The target was an acyl carrier protein from a Gammaproteobacteria bacterium: MTDSQQIEQRIKRIIADKTKLDEADLHAGLNLEESGLDSFARIELILVIEEEFDIELSDSESANVATIADIVTLIAAKVGT

The starting binder was an antibody Fv: VH: QVQLVQSGAEVKKPGSSVKVSCKASGGTFTSLTVSWVRQAPGQGLEWMGWIRQALDQTNYAQKFQGRVIITADESSNTAYMELNSLKSEDTAVYYCAKVTSGLILEGGILRKEENVIWGQGTMVTVSS VL: DIVLTQTPLSLPVSLGDQASISCRSSQSLDTSDGDSYLHWYLQKPGQSPKLLIYKASNRVSGVPDRFSGSGSGTDFTLKISRVEAEDLGVYFCSQRYPGKPETFGAGTKLELK

The two are predicted to dock like this:
């Protein structure tokens, strides 16, 4: 069983690697759009996440992502099956 | 473009072990997700297992369970496949492979593209 | 495990011919999202496999448009409209259905008559 805290830490690392945001400033409640990520950047982030976690997110699931916590919840659900 | 470079060919005796490396370069990923597949001479392809480093997970084909260990080193972007208790039937080319995804713009439409990148293969010969 | 059966196992052609290769799966490779998890590879002698078509019909960038894939469910086809010398080699279908061990067809050798 994958620890949601482990997923969250990996997501923060991915975001810090793909953006100019500092990993230390990232937290579960952070809203991605409000942090400066435009829609293309968020789509690219989702593709990187899909690749690293070996999952696929539907268009509906991807469109409903607003925060880091939303991403963590989706990943936990996909890898738990 | 992602490239996977594997360690060189090996000749082994029955009962010994082999550890093949697979170094990834040219990508922007923070962790490795790779599969290992082998091909005996003149034969088809046989999946051995995968590692999802982001999840600290491995999955092995039932045939190899107990004999194969797949690991990865984040600092060097290198995955490893170790096969123990070698038999002559294990003589094969061993490949690592990685699914990659990207976006392309076709006719004003943004769409996902997938590919699978393979290492060059590592010949492992098991003979007495 | 999901068994993939390719036909024919050997396909002799002349350059410029159309070639057609079949892959049949022991169970449906379709998902509720509308994808079919069937892929096509070419392996030339002494080389690693190269992906041509992913998810039944999607051509990888750089693959010539003379290659096309079709099918769904359990029956899939790869077609080459006009065979060129660089197309010779062994073609494999593969499946990566979610939650299942990856499997491969036995291969189809495309060779000159």
């Amino acid at each position: 069983m994958t620890d949601s805290q482990q997923i969250e830490q990996r997501i923060k690392r991915i975001i810090a690697d793909k953006t100019k945001l500092d990993e230390a400033d990232l937290h579960a409640g952070l809203n991605l759009e409000e942090s400066g990520l435009d829609s293309f950047a968020r789509i690219e982030l989702i593709l990187v996440i899909e690749e690293e976690f070996d999952i696929e997110l539907s268009d509906s699931e991807s469109a409903n992502v607003a925060t880091i916590a939303d991403i963590v919840t989706l990943i936990a659900a996909k890898v738990g099956t | 473009q992602v490239q996977l470079v594997q360690s060189g060919a090996e000749v082994k005796k029955p009962g010994s072990s082999v550890k093949v490396s697979c170094k990834a370069s040219g990508g922007t990923f923070t962790s490795l997700t790779v599969s290992w597949v082998r091909q005996a001479p003149g034969q088809g392809l046989e999946w051995m297992g995968w590692i999802r480093q982001a999840l600290d997970q491995t999955n092995y084909a039932q045939k190899f369970q107990g004999r194969v260990i797949i690991t990865a080193d984040e600092s060097s972007n290198t995955a490893y496949m170790e096969l123990n208790s070698l038999k002559s039937e294990d003589t094969a080319v061993y490949y690592c492979a990685k699914v990659t995804s990207g976006l392309i713009l076709e006719g004003g439409i943004l769409r996902k593209e997938e590919n699978v990148i393979w290492g060059q293969g590592t010949m492992v010969t098991v003979s007495s | 495990d999901i068994v993939l059966t390719q036909t024919p196992l050997s396909l002799p052609v002349s350059l410029g011919d159309q070639a057609s290769i079949s892959c049949r799966s022991s169970q449906s490779l379709d998902t509720s999202d509308g994808d079919s998890y069937l892929h096509w590879y070419l392996q030339k002698p002494g080389q690693s496999p190269k992906l041509l078509i992913y998810k039944a019909s999607n051509r990888v960038s750089g693959v010539p448009d003379r290659f096309s894939g079709s099918g769904s469910g359990t029956d899939f086809t790869l077609k080459i409209s006009r065979v060129e010398a660089e197309d010779l080699g062994v073609y494999f279908c593969s499946q990566r259905y979610p939650g299942k061990p990856e499997t491969f067809g036995a291969g189809t050798k495309l060779e000159l008559k």

The site comprised a helical stretch from Q6 to K18, another from F40 to F53, the loop from D54 to L57, and V79 and T81 near the C-terminus. It mixed hydrophobic side chains with charged ones, many of them acidic.

Binder residues are marked HC (heavy chain) or LC (light chain) and numbered sequentially along each chain; unmarked residues belong to the target. All structures and effects on binding were computed rather than measured. Each round modified the working design, the best sequence found up to that point.

## Round 1

HC R52Y replaced an arginine that lay against D54 and formed a salt bridge with it, while HC L103W enlarged a leucine touching I43 and L47. Once both were in the sequence, predicted affinity was far lower, and they were discarded. The complex could not be modelled reliably, so lost charge pairing and excess bulk were only possible explanations.

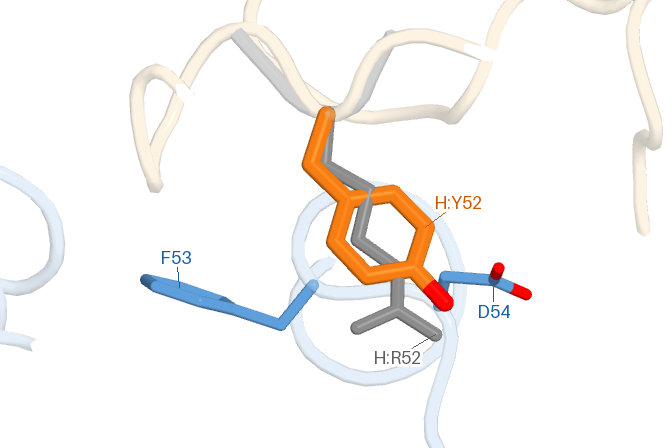
HC R52Y near F53 and D54, overlaid on the earlier design's pose, with the old side chain gray, the new one orange and target residues blue. The close-ups each come from a single predicted structure, whose polar contacts are dashed; the description keeps to bonds found in a majority of the models.

## Round 2

HC L55D put a charge where leucine had nestled among T2, I7, F53 and V79, and HC T100S trimmed a residue grazing E51. In a word, the prediction was worse, and by a wide margin. No dependable structure emerged, but burying a carboxylate in a hydrophobic patch was a likely cost. The starting sequence remained the working design.

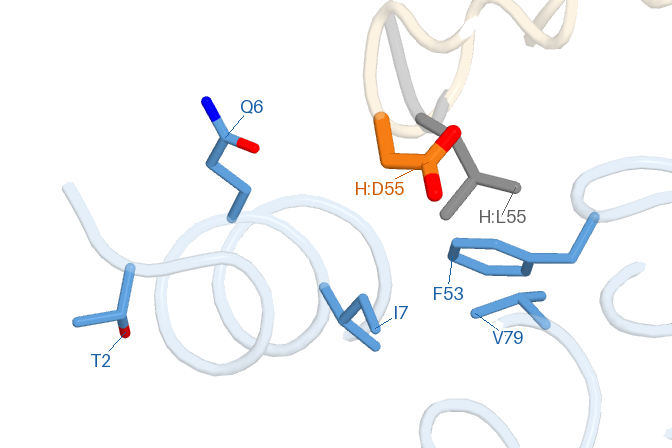
HC L55D beside T2, Q6, I7, F53 and V79.

## Round 3

HC S101L enlarged a serine that just reached E51, and HC I104V changed a residue with no lasting target contact. For predicted binding, the pair was beneficial, and both entered the working design. The leucine rested against L47, E50 and E51 and made a backbone hydrogen bond to E51. It probably helped by covering nonpolar surface, which even glutamates offer along their side chains, although neither substitution was tested alone.

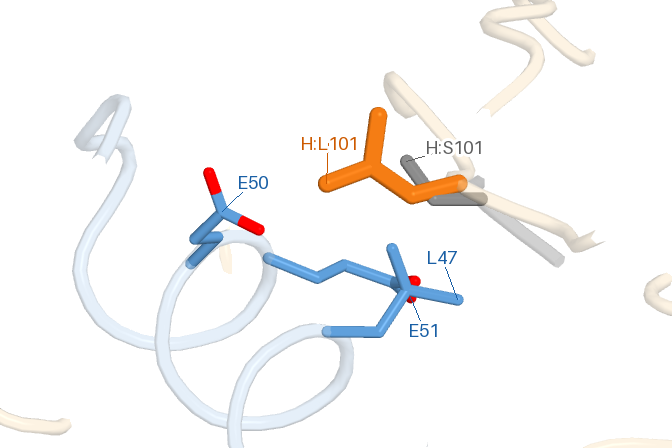
HC S101L beside L47, E50 and E51.

## Round 4

HC T30N altered a threonine that hydrogen-bonded to R10 and E52 and touched I14 and D17. HC T33Y replaced another that bonded to the E52 backbone and lay against D54. Where these substitutions were made, computed affinity fell steeply, and neither was kept.

The tyrosine hydrogen-bonded to D54, but the asparagine merely brushed R10. HC S31 also lost its backbone bond to E52, and HC R52 its salt bridge. Disruption of the network around E52 was the likely cause.

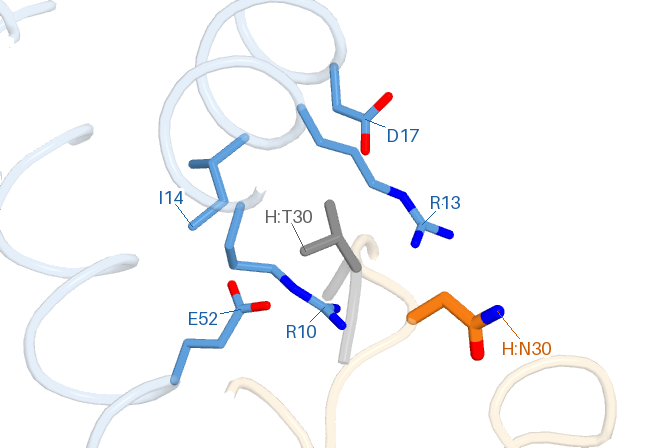
HC T30N among R10, R13, I14, D17 and E52.

## Round 5

HC T100V removed a hydroxyl from the residue grazing E51, and HC R111K exchanged basic residues at a position without stable contacts. When they were introduced, the modelled complex was about as tight as before, and the working design stood. Contacts were unchanged, as might be expected of conservative substitutions at the periphery.

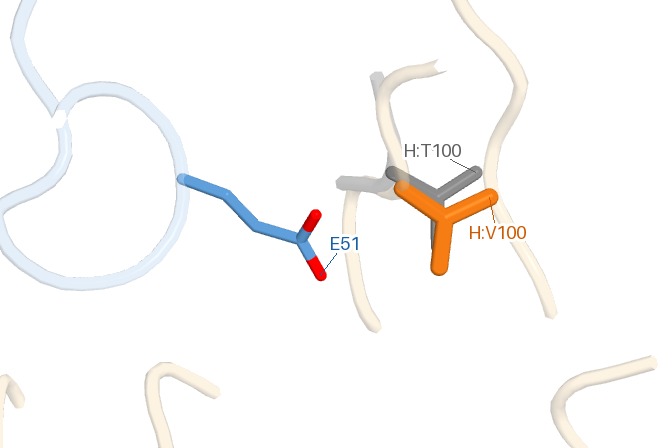
HC T100V beside E51.

## Round 6

HC T33A shortened the threonine that engaged the E52 backbone and D54, and HC T100V was tried again near E51. The change seemed to do little to predicted binding and was not adopted. Alanine only skimmed E51, E52 and D54, and the salt bridge from HC K98 to E51 disappeared. A new bond from HC R52 to the D54 backbone may have compensated.

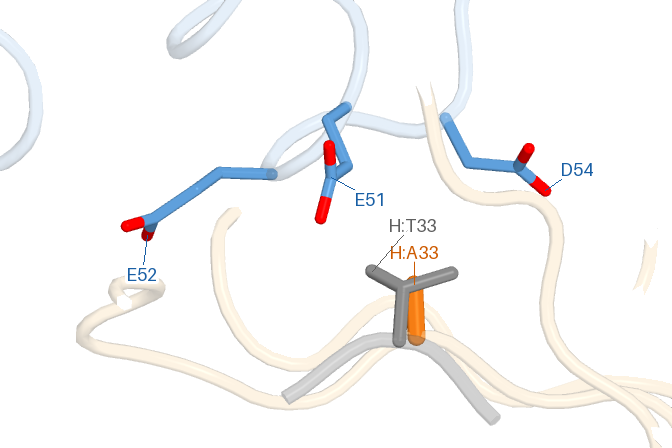
HC T33A beside E51, E52 and D54.

## Round 7

HC T33A, again replacing the threonine at E52 and D54, was paired with LC P101T, at a proline that made no persistent contact. Once both were in the sequence, expected affinity was higher, and they joined the working design.

HC R52 traded its salt bridge for hydrogen bonds to the backbone of F53 and D54, while the alanine made only glancing contacts and LC T101 no steady ones. Since HC T33A had been neutral with a different partner, the light-chain substitution may have contributed indirectly, but the contacts did not settle this.

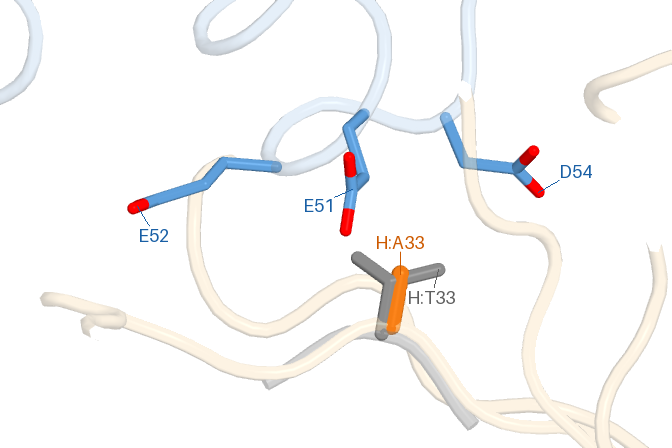
HC T33A with E51, E52 and D54.

## Round 8

HC L101V shortened the leucine spanning L47, E50 and E51, and HC L110M replaced one resting on F40. The prediction could be summed up as neutral, and neither was retained. Valine held only E51, and methionine left F40. Either the lost packing mattered little, or new contacts, including a bond from HC T28 to D17, offset it.

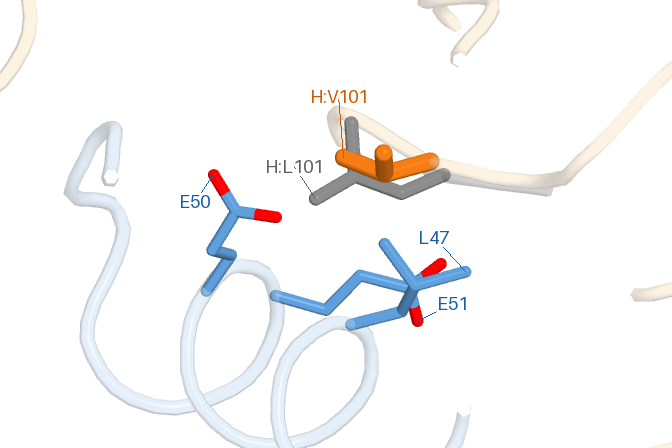
HC L101V beside L47, E50 and E51.

## Round 9

HC A33Y enlarged the alanine skimming E51, E52 and D54, while HC T100N changed the threonine near E51. For computed binding, the pair was inconsequential, and the working design stayed the same. Tyrosine lay against D54 and hydrogen-bonded to it, as in round 4. Its tolerance here suggested that HC T30N had been the damaging member of that earlier pair.

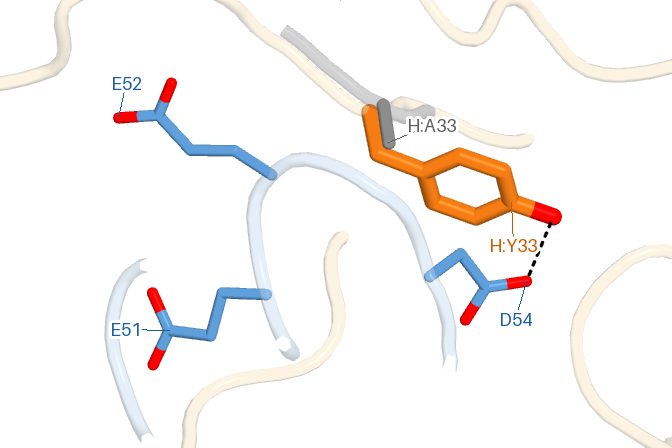
HC A33Y beside E51, E52 and D54.

## Round 10

HC R52W replaced the arginine bonded to the F53 and D54 backbone, and HC L101I reshaped the leucine on L47, E50 and E51. Where both were made, predicted affinity dropped sharply, and they were rejected. Tryptophan scarcely met F53 and D54, and isoleucine kept only E50. Because reduced packing at HC 101 had been tolerated in round 8, losing arginine's hydrogen-bond donors was the likelier cause.

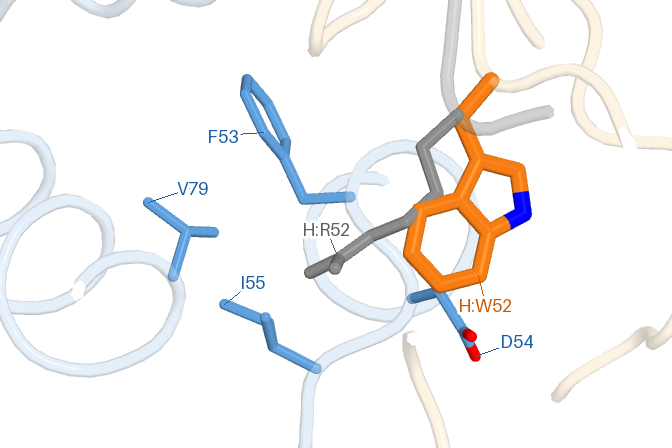
HC R52W near F53, D54, I55 and V79.

## Round 11

HC S31I replaced a serine hydrogen-bonded to E52, and LC P98S a proline lightly touching D54 and I55. When they were introduced, the modelled complex was weaker, so both were dropped. The new serine bonded to the D54 backbone and met I55, but the isoleucine lost the bonds to E52, and neighboring HC T30 lost contacts with R10, I14 and D17. A branched, nonpolar residue apparently fitted this polar network poorly.

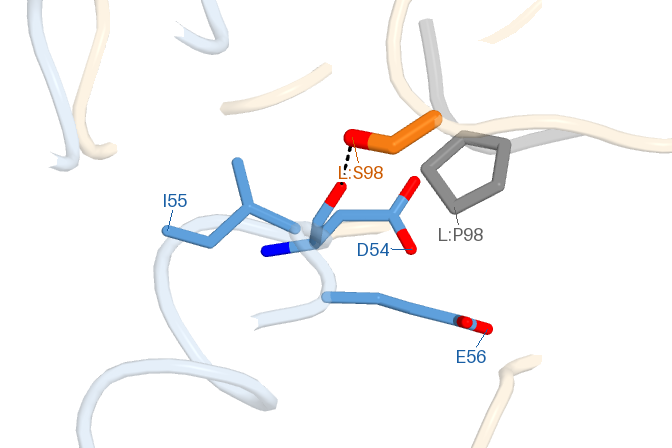
LC P98S beside D54, I55 and E56.

## Round 12

HC D56T changed an aspartate hydrogen-bonded to Q6. HC K112H replaced a lysine that lay along L47, paired with E50 and bonded to the L57 backbone. The change seemed to hurt predicted binding and was not kept. Threonine preserved the Q6 bond, whereas histidine retained only L47, probably because it was too short and too weakly basic to stand in for lysine.

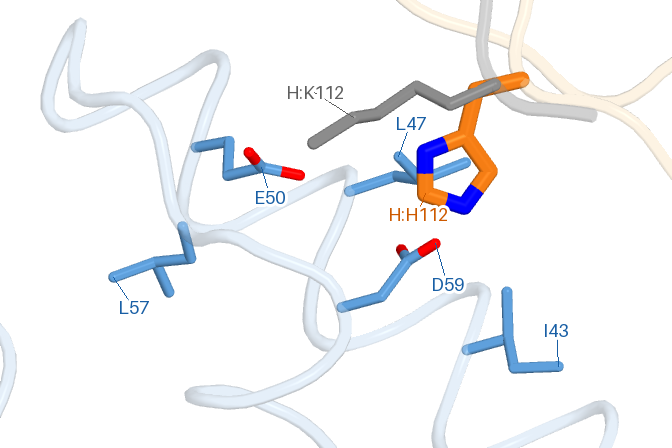
HC K112H among I43, L47, E50, L57 and D59.

## Round 13

HC S31Y enlarged the serine bonded to E52, and HC A54L the alanine against R10 and F53. Once both were in the sequence, computed affinity was much lower, and they were discarded. Each made new contacts, tyrosine with R10, R13 and I14, and leucine with E52. However, the side-chain bonds to E52 from HC 30 and HC 31 vanished, as did the bond from HC D56 to Q6. The added bulk probably displaced interactions worth more than those it created.

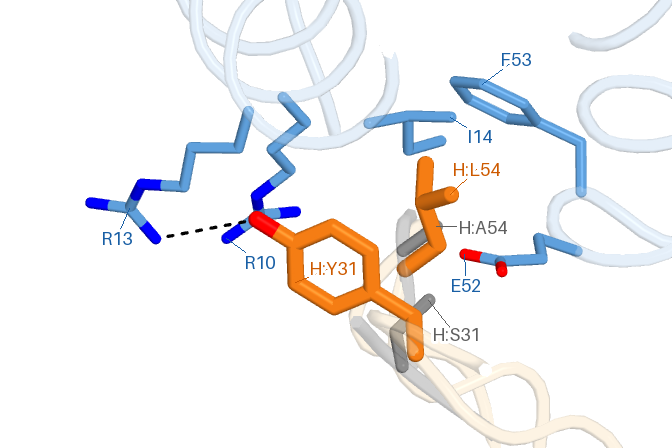
HC A54L and HC S31Y among R10, R13, I14, E52 and F53.

## Round 14

HC G102I added a side chain where glycine grazed L47, and LC Y37I replaced a tyrosine that touched and hydrogen-bonded to E56. In a word, the predicted effect was neutral, and the working design was unchanged. HC I102 still only grazed L47, and LC I37 lost hold of E56, suggesting that this contact was dispensable.

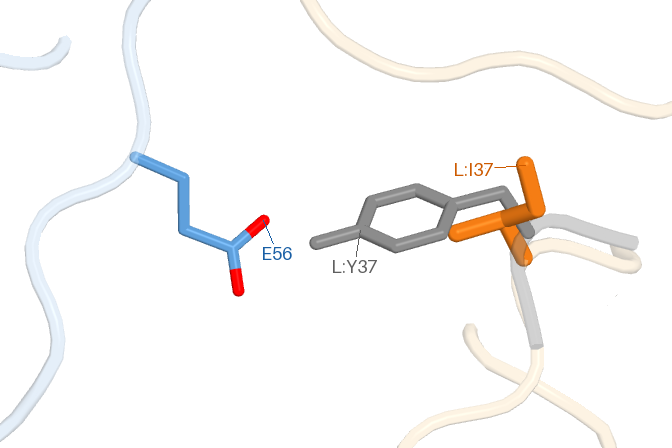
LC Y37I near E56.

## Round 15

HC T28S trimmed a threonine hydrogen-bonded to K18, and HC L110M again replaced the leucine on F40. For predicted binding, the pair made little difference and was not adopted. Serine kept the backbone bond to K18 and gained a bond to D17. Methionine once more left F40 without evident cost, implying that HC 110 contributed little.

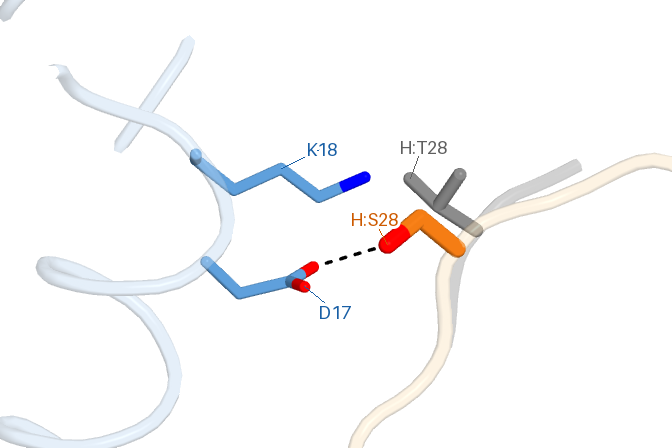
HC T28S beside D17 and K18.

## Round 16

HC A54Y placed a ring where alanine met R10 and F53, and HC K98Y replaced the lysine paired with E51. Where these were made, expected affinity plunged, and neither was kept. No reliable binding geometry was obtained. Crowding at HC 54 would agree with round 13, but the effect of replacing the lysine could not be separated.

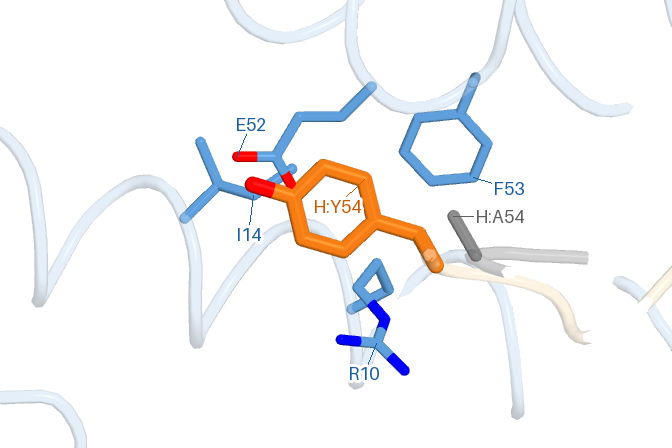
HC A54Y near R10, I14, E52 and F53, overlaid on the earlier design's pose.

## The resulting design

The best design carried HC T33A, HC S101L, HC I104V and LC P101T, and was predicted to bind far better than the start: VH: QVQLVQSGAEVKKPGSSVKVSCKASGGTFTSLAVSWVRQAPGQGLEWMGWIRQALDQTNYAQKFQGRVIITADESSNTAYMELNSLKSEDTAVYYCAKVTLGLVLEGGILRKEENVIWGQGTMVTVSS VL: DIVLTQTPLSLPVSLGDQASISCRSSQSLDTSDGDSYLHWYLQKPGQSPKLLIYKASNRVSGVPDRFSGSGSGTDFTLKISRVEAEDLGVYFCSQRYPGKTETFGAGTKLELK

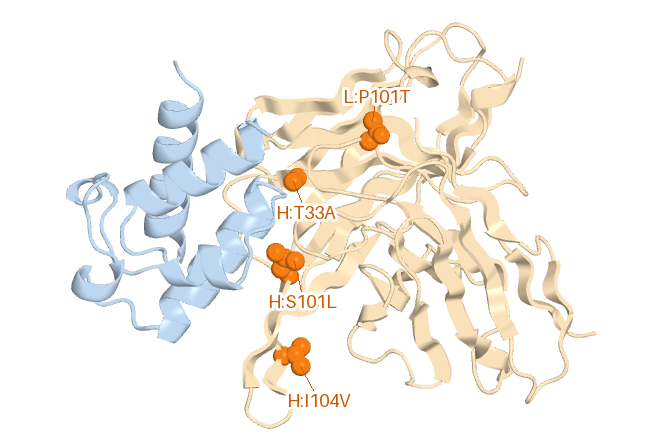
The final complex, with the target pale blue, the binder pale orange and the side chains that differ from the start as orange spheres.

For this target, the predictions favored small hydroxyl-bearing residues at HC 30 and HC 31 to bond with E52, arginine at HC 52 to reach the backbone of F53 and D54, and lysine at HC 112 to pair with E50. They also favored closely fitted nonpolar side chains: alanine at HC 54, leucine at HC 55 against I7, F53 and V79, and leucines at HC 101 and HC 103 around L47. HC 33, HC 100, HC 110 and LC 37 were more permissive.

Because substitutions came in pairs, these assignments remained inferences. The predictions argued against aromatic replacements for HC R52, bulk at HC 31 or HC 54, a charge at HC 55, and new contacts gained at the expense of the bonds from HC T30 and HC S31 to E52.